User: The target is a HIT domain-containing protein from Pseudomonas.

Target sequence: MFALDSRLQQDTLPVGDFPLCRLVLMNDAQYPWFILVPRRDEISELFQLDTDDQQQLWQETTALAEMLKDTFGADKMNVATLGNMVSQLHMHVIVRRCGFHADSDTHSTHIRTV

Starting nanobody, numbered sequentially along the chain: QVQLQESGGGLVQAGGSLRLSCAGSGRTSSIYIMAWFRQAPGKEREFVSSILLEYGPTVYRDSVKGRFTIARDNAANAVYLQMNSLKPEDTAVYYCAAKDRETKQYYWGQGTQVTVSS

The predicted pose of the binder on its target:
Amino acid sequence: MFALDSRLQQDTLPVGDFPLCRLVLMNDAQYPWFILVPRRDEISELFQLDTDDQQQLWQETTALAEMLKDTFGADKMNVATLGNMVSQLHMHVIVRRCGFHADSDTHSTHIRTV
Amino acid sequence: QVQLQESGGGLVQAGGSLRLSCAGSGRTSSIYIMAWFRQAPGKEREFVSSILLEYGPTVYRDSVKGRFTIARDNAANAVYLQMNSLKPEDTAVYYCAAKDRETKQYYWGQGTQVTVSS
């Protein structure tokens, strides 16, 4: 029975579901910060997913990253999994305008969920 | 190539609703992202909403979240944008866009005008 970690649930807004992952959006007003959480019980590490789920997670992650880069005009998509504060396996997909020194001439769409 | 046709634009009072539709024709089998953008006079074109057609997840511009809904209709190459609680700030030409998985090319419609009077 899948349940989103309570810290993730508190810090995010629901966006939707992929075939494998729950998609949520961090409550951060500065840049779009998405999180994919595979809907599998008791998974904290990538290698605990079976091979098909590992491949599916990667497919969903890369499809999301491509869409976000295109729609927000991002200079960079940051993709990572970090478990220091939340042990439930989750993939960060972060839209970043890394060219801050060049962003005086850029105008990007920012997503801000309310 | 892919041709996109928007429809459903018009004039509406603030607080009202419109539904925009975007239908694709031509070689649509590899279209996997569809989106709505808008451009007001004197402003840059801005993202409104997008959908991953194969998977279903949607993304919204912050200022329209909760008021606008993008959805795929039963045709695999078509989407609509339901716009509720419209505000004068939503006045713009709305463009449909679609991305081809194989060529990585975006295709754009001609746009449909939405005017929200106060």

Model: All structures and binding effects here are model predictions, so experiments might show something different.

User: Could you help me understand the predicted effect of S50N/K99R on how well the binder recognises the target?

Model: Predicted recognition suffers badly, and the starting design remains the incumbent. The binder's Ser50, in CDR2, only grazes target Met67 and Thr71, while its CDR3 Lys99 forms salt bridges to Glu66 and Asp70 on the same target helix. The mutant has no reliable pose. Arginine keeps the charge, so polar asparagine beside a methionine may be the problem, but the substitutions are not separated.

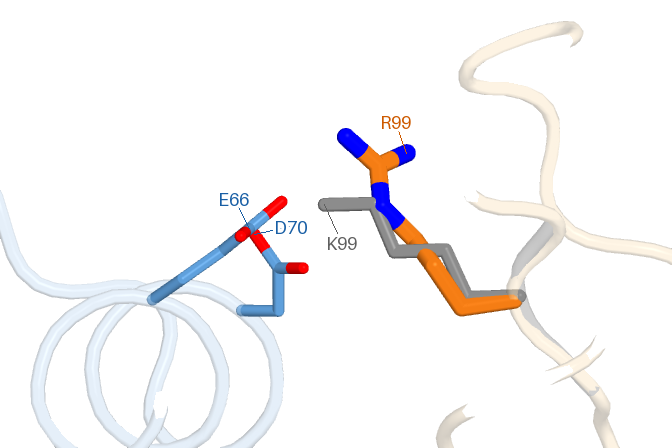
K99R laid onto the earlier pose near target Glu66 and Asp70, with the old side chain gray, the new one orange and target residues blue. Only one of the repeated predictions is pictured each time, with dashes for its possible hydrogen bonds; the text goes by what most predictions agree on, which may be fewer bonds.

User: Could S30R/V59I give the binder a tighter hold on the target?

Model: Yes, the modelled hold is tighter, and this mutant becomes the incumbent. Binder position 30, in CDR1, makes no lasting contact as serine or arginine. In CDR2, Val59 lies against target Met67 and Phe72, whereas Ile59 meets Met67 and Leu68. The extra carbon plausibly fills this hydrophobic patch better, though Arg30 could contribute indirectly.

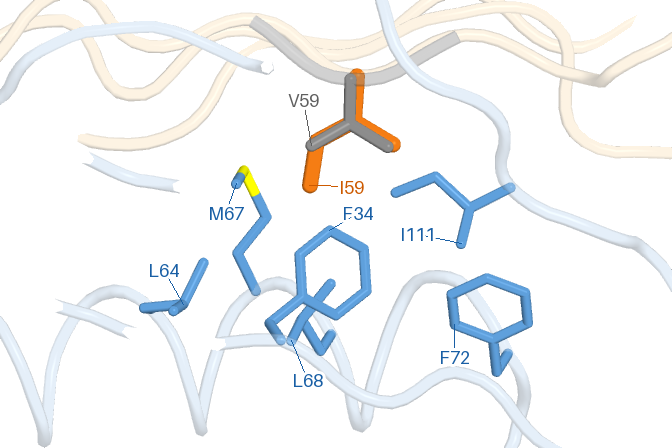
V59I among target Phe34, Met67, Leu68 and Phe72.

User: Does I33V/K104M compromise recognition of the target?

Model: Yes, predicted recognition is severely compromised, so the incumbent stays. The binder's CDR1 Ile33 rests on target Met67, and its CDR3 Lys104 pairs with target Glu66. No dependable pose emerges for the mutant. Valine has less reach and methionine cannot form a salt bridge, so either loss could matter.

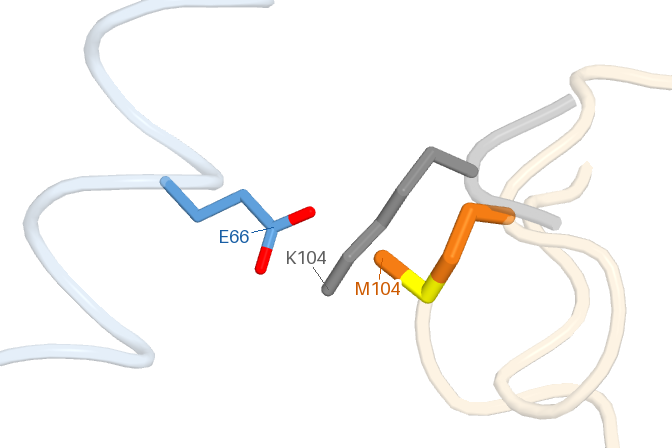
K104M laid onto the earlier pose beside target Glu66.

User: What would you expect if Y55S/P57L were applied to the binder?

Model: Expect much weaker binding, with the incumbent kept. The binder's CDR2 Tyr55 spans target Phe18 and Pro19 in a loop and Glu60 and Ala63 in the helix, while its Pro57 also touches Phe18. The mutant cannot be placed with confidence. Serine probably leaves the ring's broad footprint empty, although leucine may add trouble of its own.

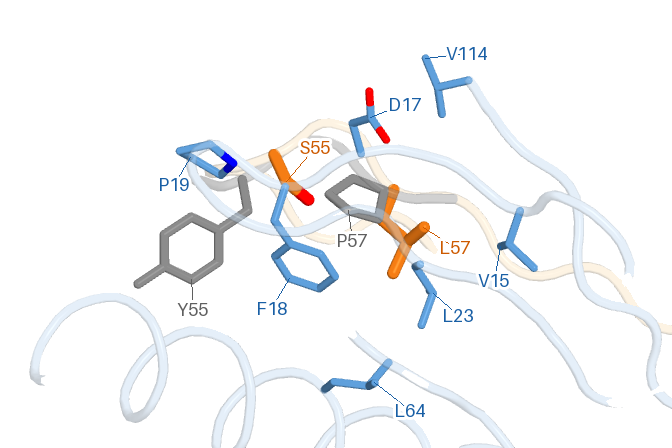
Y55S/P57L near target Asp17, Phe18 and Pro19.

User: Suppose Y32T/P57V were introduced. What would happen to binding?

Model: It is predicted to improve, making this the new incumbent. The binder's CDR1 Tyr32 hydrogen-bonds to target Glu66, while Thr32 has no persistent contact, so that bond appears dispensable. Val57 sits against target Phe18 just as proline does. Replacing the rigid proline may let CDR2 settle better, but the contacts do not explain the gain.

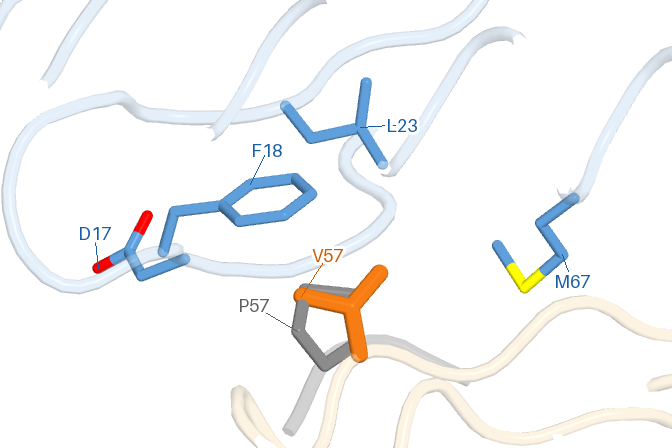
P57V beside target Asp17, Phe18 and Leu23.

User: Does the L52F/K99R mutant enhance binding to the target?

Model: No, it sharply reduces predicted binding and is set aside. The binder's CDR2 Leu52 nestles among target Phe18, Ala63 and Met67, and its Lys99 pairs with Glu66 and Asp70. The mutant finds no convincing pose. A phenyl ring may be too bulky for leucine's space, though Arg99 could share the blame.

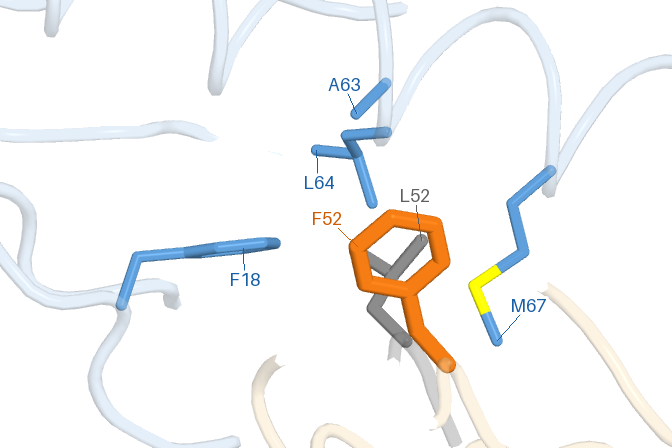
L52F among target Phe18, Ala63, Leu64 and Met67.

User: How does K99R/Y106I affect the binder's recognition of the target?

Model: Predicted recognition suffers, and the incumbent holds. The binder's Arg99 preserves the salt bridges to target Glu66 and Asp70, so arginine can fit here. In CDR3, Tyr106 lies against Asp70 and hydrogen-bonds to it, whereas Ile106 scarcely reaches it. Binder Ile59 also trades target Leu68 for Thr71. Losing the tyrosine's ring and hydroxyl is the likelier cost.

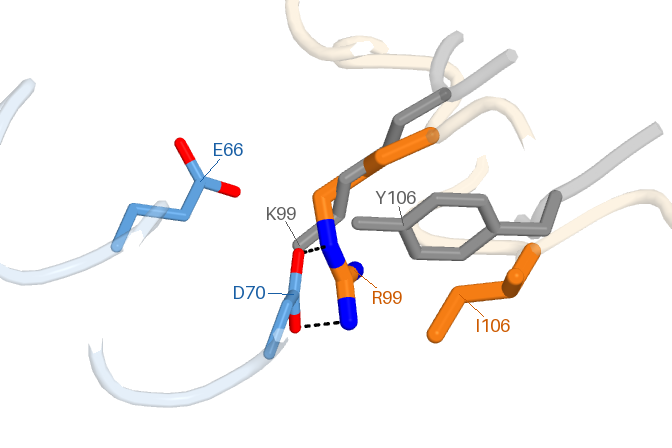
K99R/Y106I facing target Glu66 and Asp70.

User: Could I59K/K99R tighten the binder's hold?

Model: No, the modelled hold is far looser, so neither substitution is kept. The binder's Ile59 is tucked against target Phe34, Met67 and Leu68, and its Lys99 bridges to Glu66 and Asp70. The mutant's placement is uncertain. Since Arg99 can maintain those bridges, burying a lysine's charge in the hydrophobic patch is the stronger suspect.

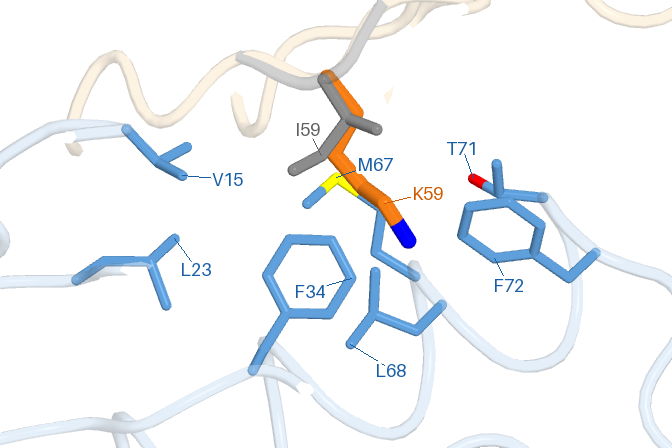
I59K laid onto the earlier pose among target Phe34, Met67, Leu68 and Phe72.

User: Does S50F/Y55D compromise recognition?

Model: Yes, heavily, according to the predictions, and the incumbent stands. The binder's Ser50 brushes target Met67 and Thr71, while its Tyr55 covers Phe18, Pro19, Glu60 and Ala63. The mutant yields no trustworthy pose. Aspartate removes the ring and brings negative charge near target Glu60, and phenylalanine may overfill position 50. Either could be responsible.

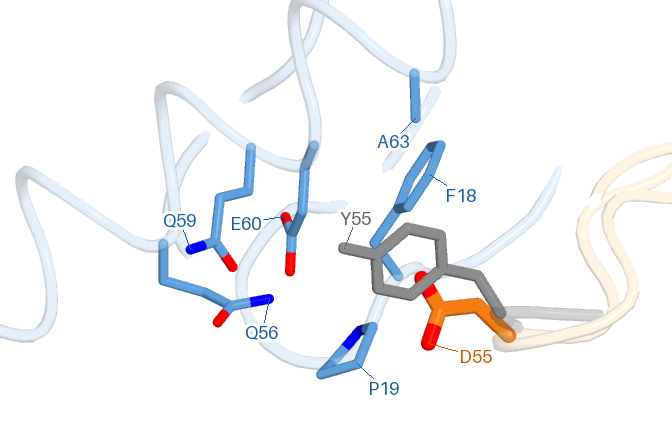
Y55D laid onto the earlier pose near target Phe18, Pro19, Glu60 and Ala63.

User: What would you expect from S50V/T58A?

Model: Expect stronger binding, and this mutant takes over as the incumbent. The binder's Val50 sits snugly on target Met67 and Thr71, which serine only skims. Its CDR2 position 58 hardly meets target Val15 as either threonine or alanine. The binder framework also joins in further, with Phe37 reaching target Thr109 and Ile111, and Phe47 reaching Phe72. Binder Ile59 loses target Leu68, and Lys99 lies less closely against Asp70. A small hydrophobic side chain filling a gap at position 50 is the natural reading, though Ala58 may help.

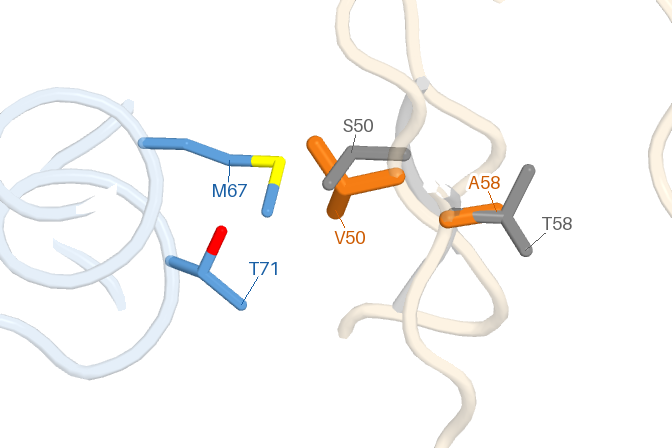
S50V/T58A with target Met67 and Thr71.

User: Suppose L52V/V57T were introduced. What would happen to binding?

Model: It is predicted to weaken greatly, leaving the incumbent in place. The binder's Leu52 touches target Phe18, Ala63 and Met67, but the shorter Val52 retains only Met67. Thr57 keeps valine's contact with Phe18 and adds a hydrogen bond to the backbone of target Asp17, while binder Ile59 loses target Phe34. The new bond apparently cannot offset the lost hydrophobic packing.

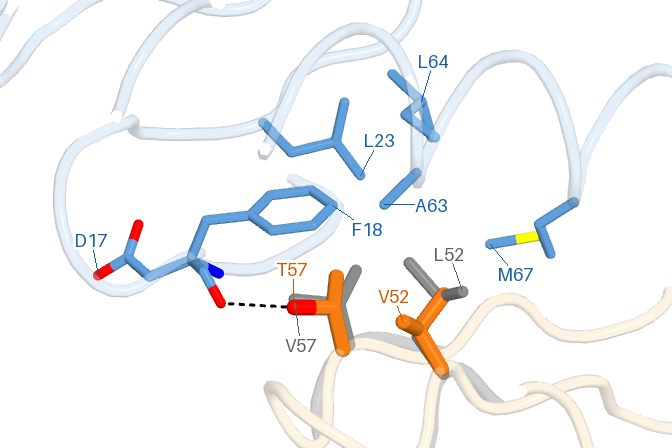
L52V/V57T near target Asp17, Phe18, Ala63 and Met67.

User: Does the A58F/Y107N mutant enhance binding?

Model: No, it reduces predicted binding and is not carried forward. The binder's Ala58 just grazes target Val15, whereas Phe58 rests on target Val114. In CDR3, Asn107 loses the tyrosine's faint contact with Val114. The binder shifts, pulling its Phe37 off target Thr109 and Ile111 and its Ile59 off Phe34. The new ring's contact may come at the expense of the wider fit.

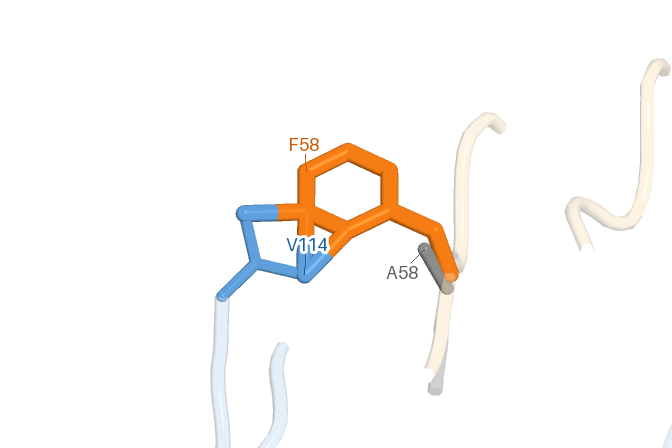
A58F beside target Val114.

User: Could you help me understand the effect of V50L/Y106M on recognition?

Model: Predicted recognition falls steeply, and the incumbent remains. The binder's Val50 fits against target Met67 and Thr71. Its Tyr106 hydrogen-bonds to target Asp70, leans on Ile111 and makes a backbone-to-backbone hydrogen bond with Val114. No credible pose is found for the mutant. Leucine may be too large, and methionine lacks tyrosine's ring and hydroxyl, but their effects cannot be told apart.

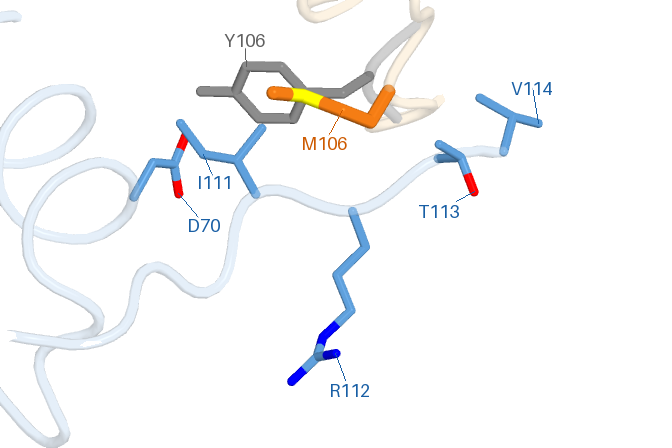
Y106M laid onto the earlier pose near target Asp70, Ile111 and Val114.

User: Could Q105S/Y106I give the binder a tighter hold?

Model: No, the computed hold is looser, so the incumbent is unchanged. The binder's CDR3 Gln105 lies against target Val114, and its Tyr106 links Asp70, Ile111 and Val114. Neither replacement keeps a stable contact. The binder moves, and although its Lys99 sits closer against Asp70, its Phe37 leaves target Thr109 and Ile111, and its Trp108 leaves Ile111. This stretch of CDR3 seems to help secure the target's C-terminal loop.

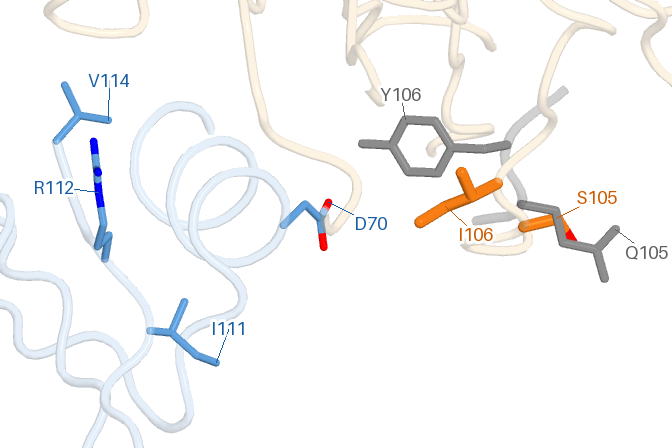
Q105S/Y106I near target Asp70, Ile111, Arg112 and Val114.

User: Does L52F/I59E compromise recognition?

Model: Yes, predicted recognition is seriously compromised, and both substitutions are dropped. The binder's Leu52 contacts target Phe18, Ala63 and Met67, and its Ile59 contacts Phe34, Met67, Thr71 and Phe72. The mutant has no well-defined pose. Glutamate, like lysine, would bury a charge in a greasy pocket, and phenylalanine may again crowd position 52.

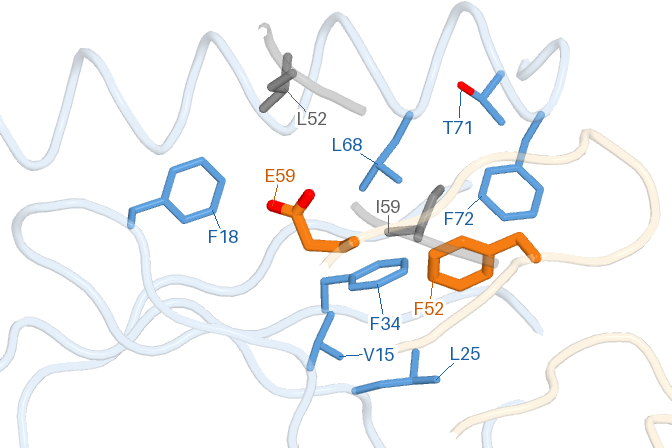
L52F/I59E near target Phe18, Phe34, Thr71 and Phe72.

User: What would you expect if I33F/V57I were applied?

Model: Expect weaker binding, so the incumbent stays. The binder's Ile33 rests on target Glu66 and Met67, while Phe33 contacts Met67 and Asp70. Ile57 extends beyond valine's contact with target Phe18 to Gly16 and Asp17. However, binder Val50 and Ile59 both lose target Thr71. The larger side chains may be easing the binder away from the helix.

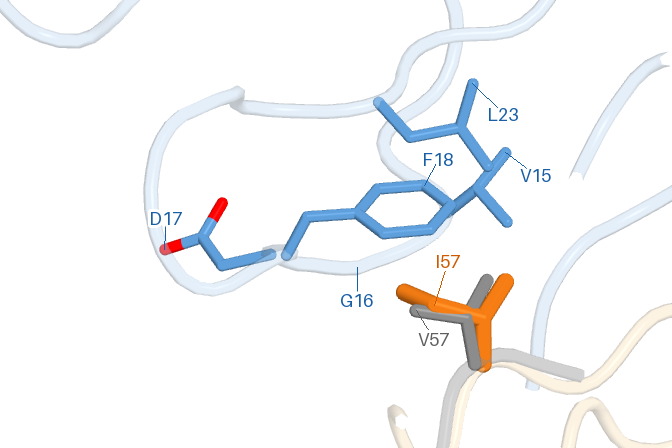
V57I beside target Gly16, Asp17 and Phe18.

User: Suppose I33V/A58L were introduced. What would happen to binding?

Model: It is predicted to weaken markedly, and the incumbent is retained. The binder's Val33 keeps target Met67 but loses isoleucine's contact with Glu66. Leu58, like alanine, only skims target Val15. The pose changes, separating binder Leu52 from Met67 and binder Phe37 from target Thr109 and Ile111. Both Val33 mutants fare poorly, suggesting that isoleucine's length matters, though neither isolates it.

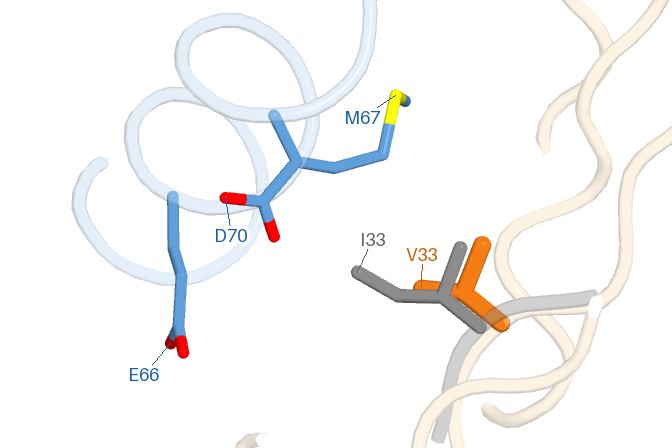
I33V near target Glu66, Met67 and Asp70.

User: Which design is best overall, and what does this target want from a binder?

Model: The best carries S30R/Y32T/S50V/P57V/T58A/V59I. It is predicted to bind far better than the start, with a confidently modelled interface.

Final sequence: QVQLQESGGGLVQAGGSLRLSCAGSGRTSRITIMAWFRQAPGKEREFVSVILLEYGVAIYRDSVKGRFTIARDNAANAVYLQMNSLKPEDTAVYYCAAKDRETKQYYWGQGTQVTVSS

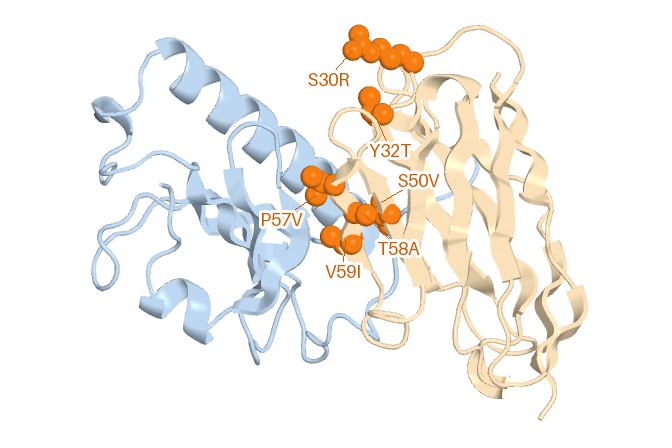
The final complex, with the target pale blue, the binder pale orange and side chains that differ from the start as orange spheres.

The predictions favor closely fitted hydrophobic side chains around target Met67, Phe18 and Phe72: binder Ile33, Val50, Leu52, Val57 and Ile59, with the Tyr55 ring spanning the target's loop and helix. Beside that patch, they favor positive charge at binder positions 99 and 104 facing target Glu66 and Asp70, and Tyr106 hydrogen-bonding to Asp70. Binder Gln105 and Tyr106, with framework Phe37 and Trp108, hold the target's C-terminal loop, while Phe47 covers target Thr71 and Phe72.

Because substitutions come in pairs, the cautions for individual binder positions are inferences. The predictions disfavor charge at 59, asparagine or anything larger than valine at 50, a change of size at 33 or 52, bulk at 58, and loss of the tyrosine at 55 or 106. They favor filling small hydrophobic gaps while preserving the contacts around them.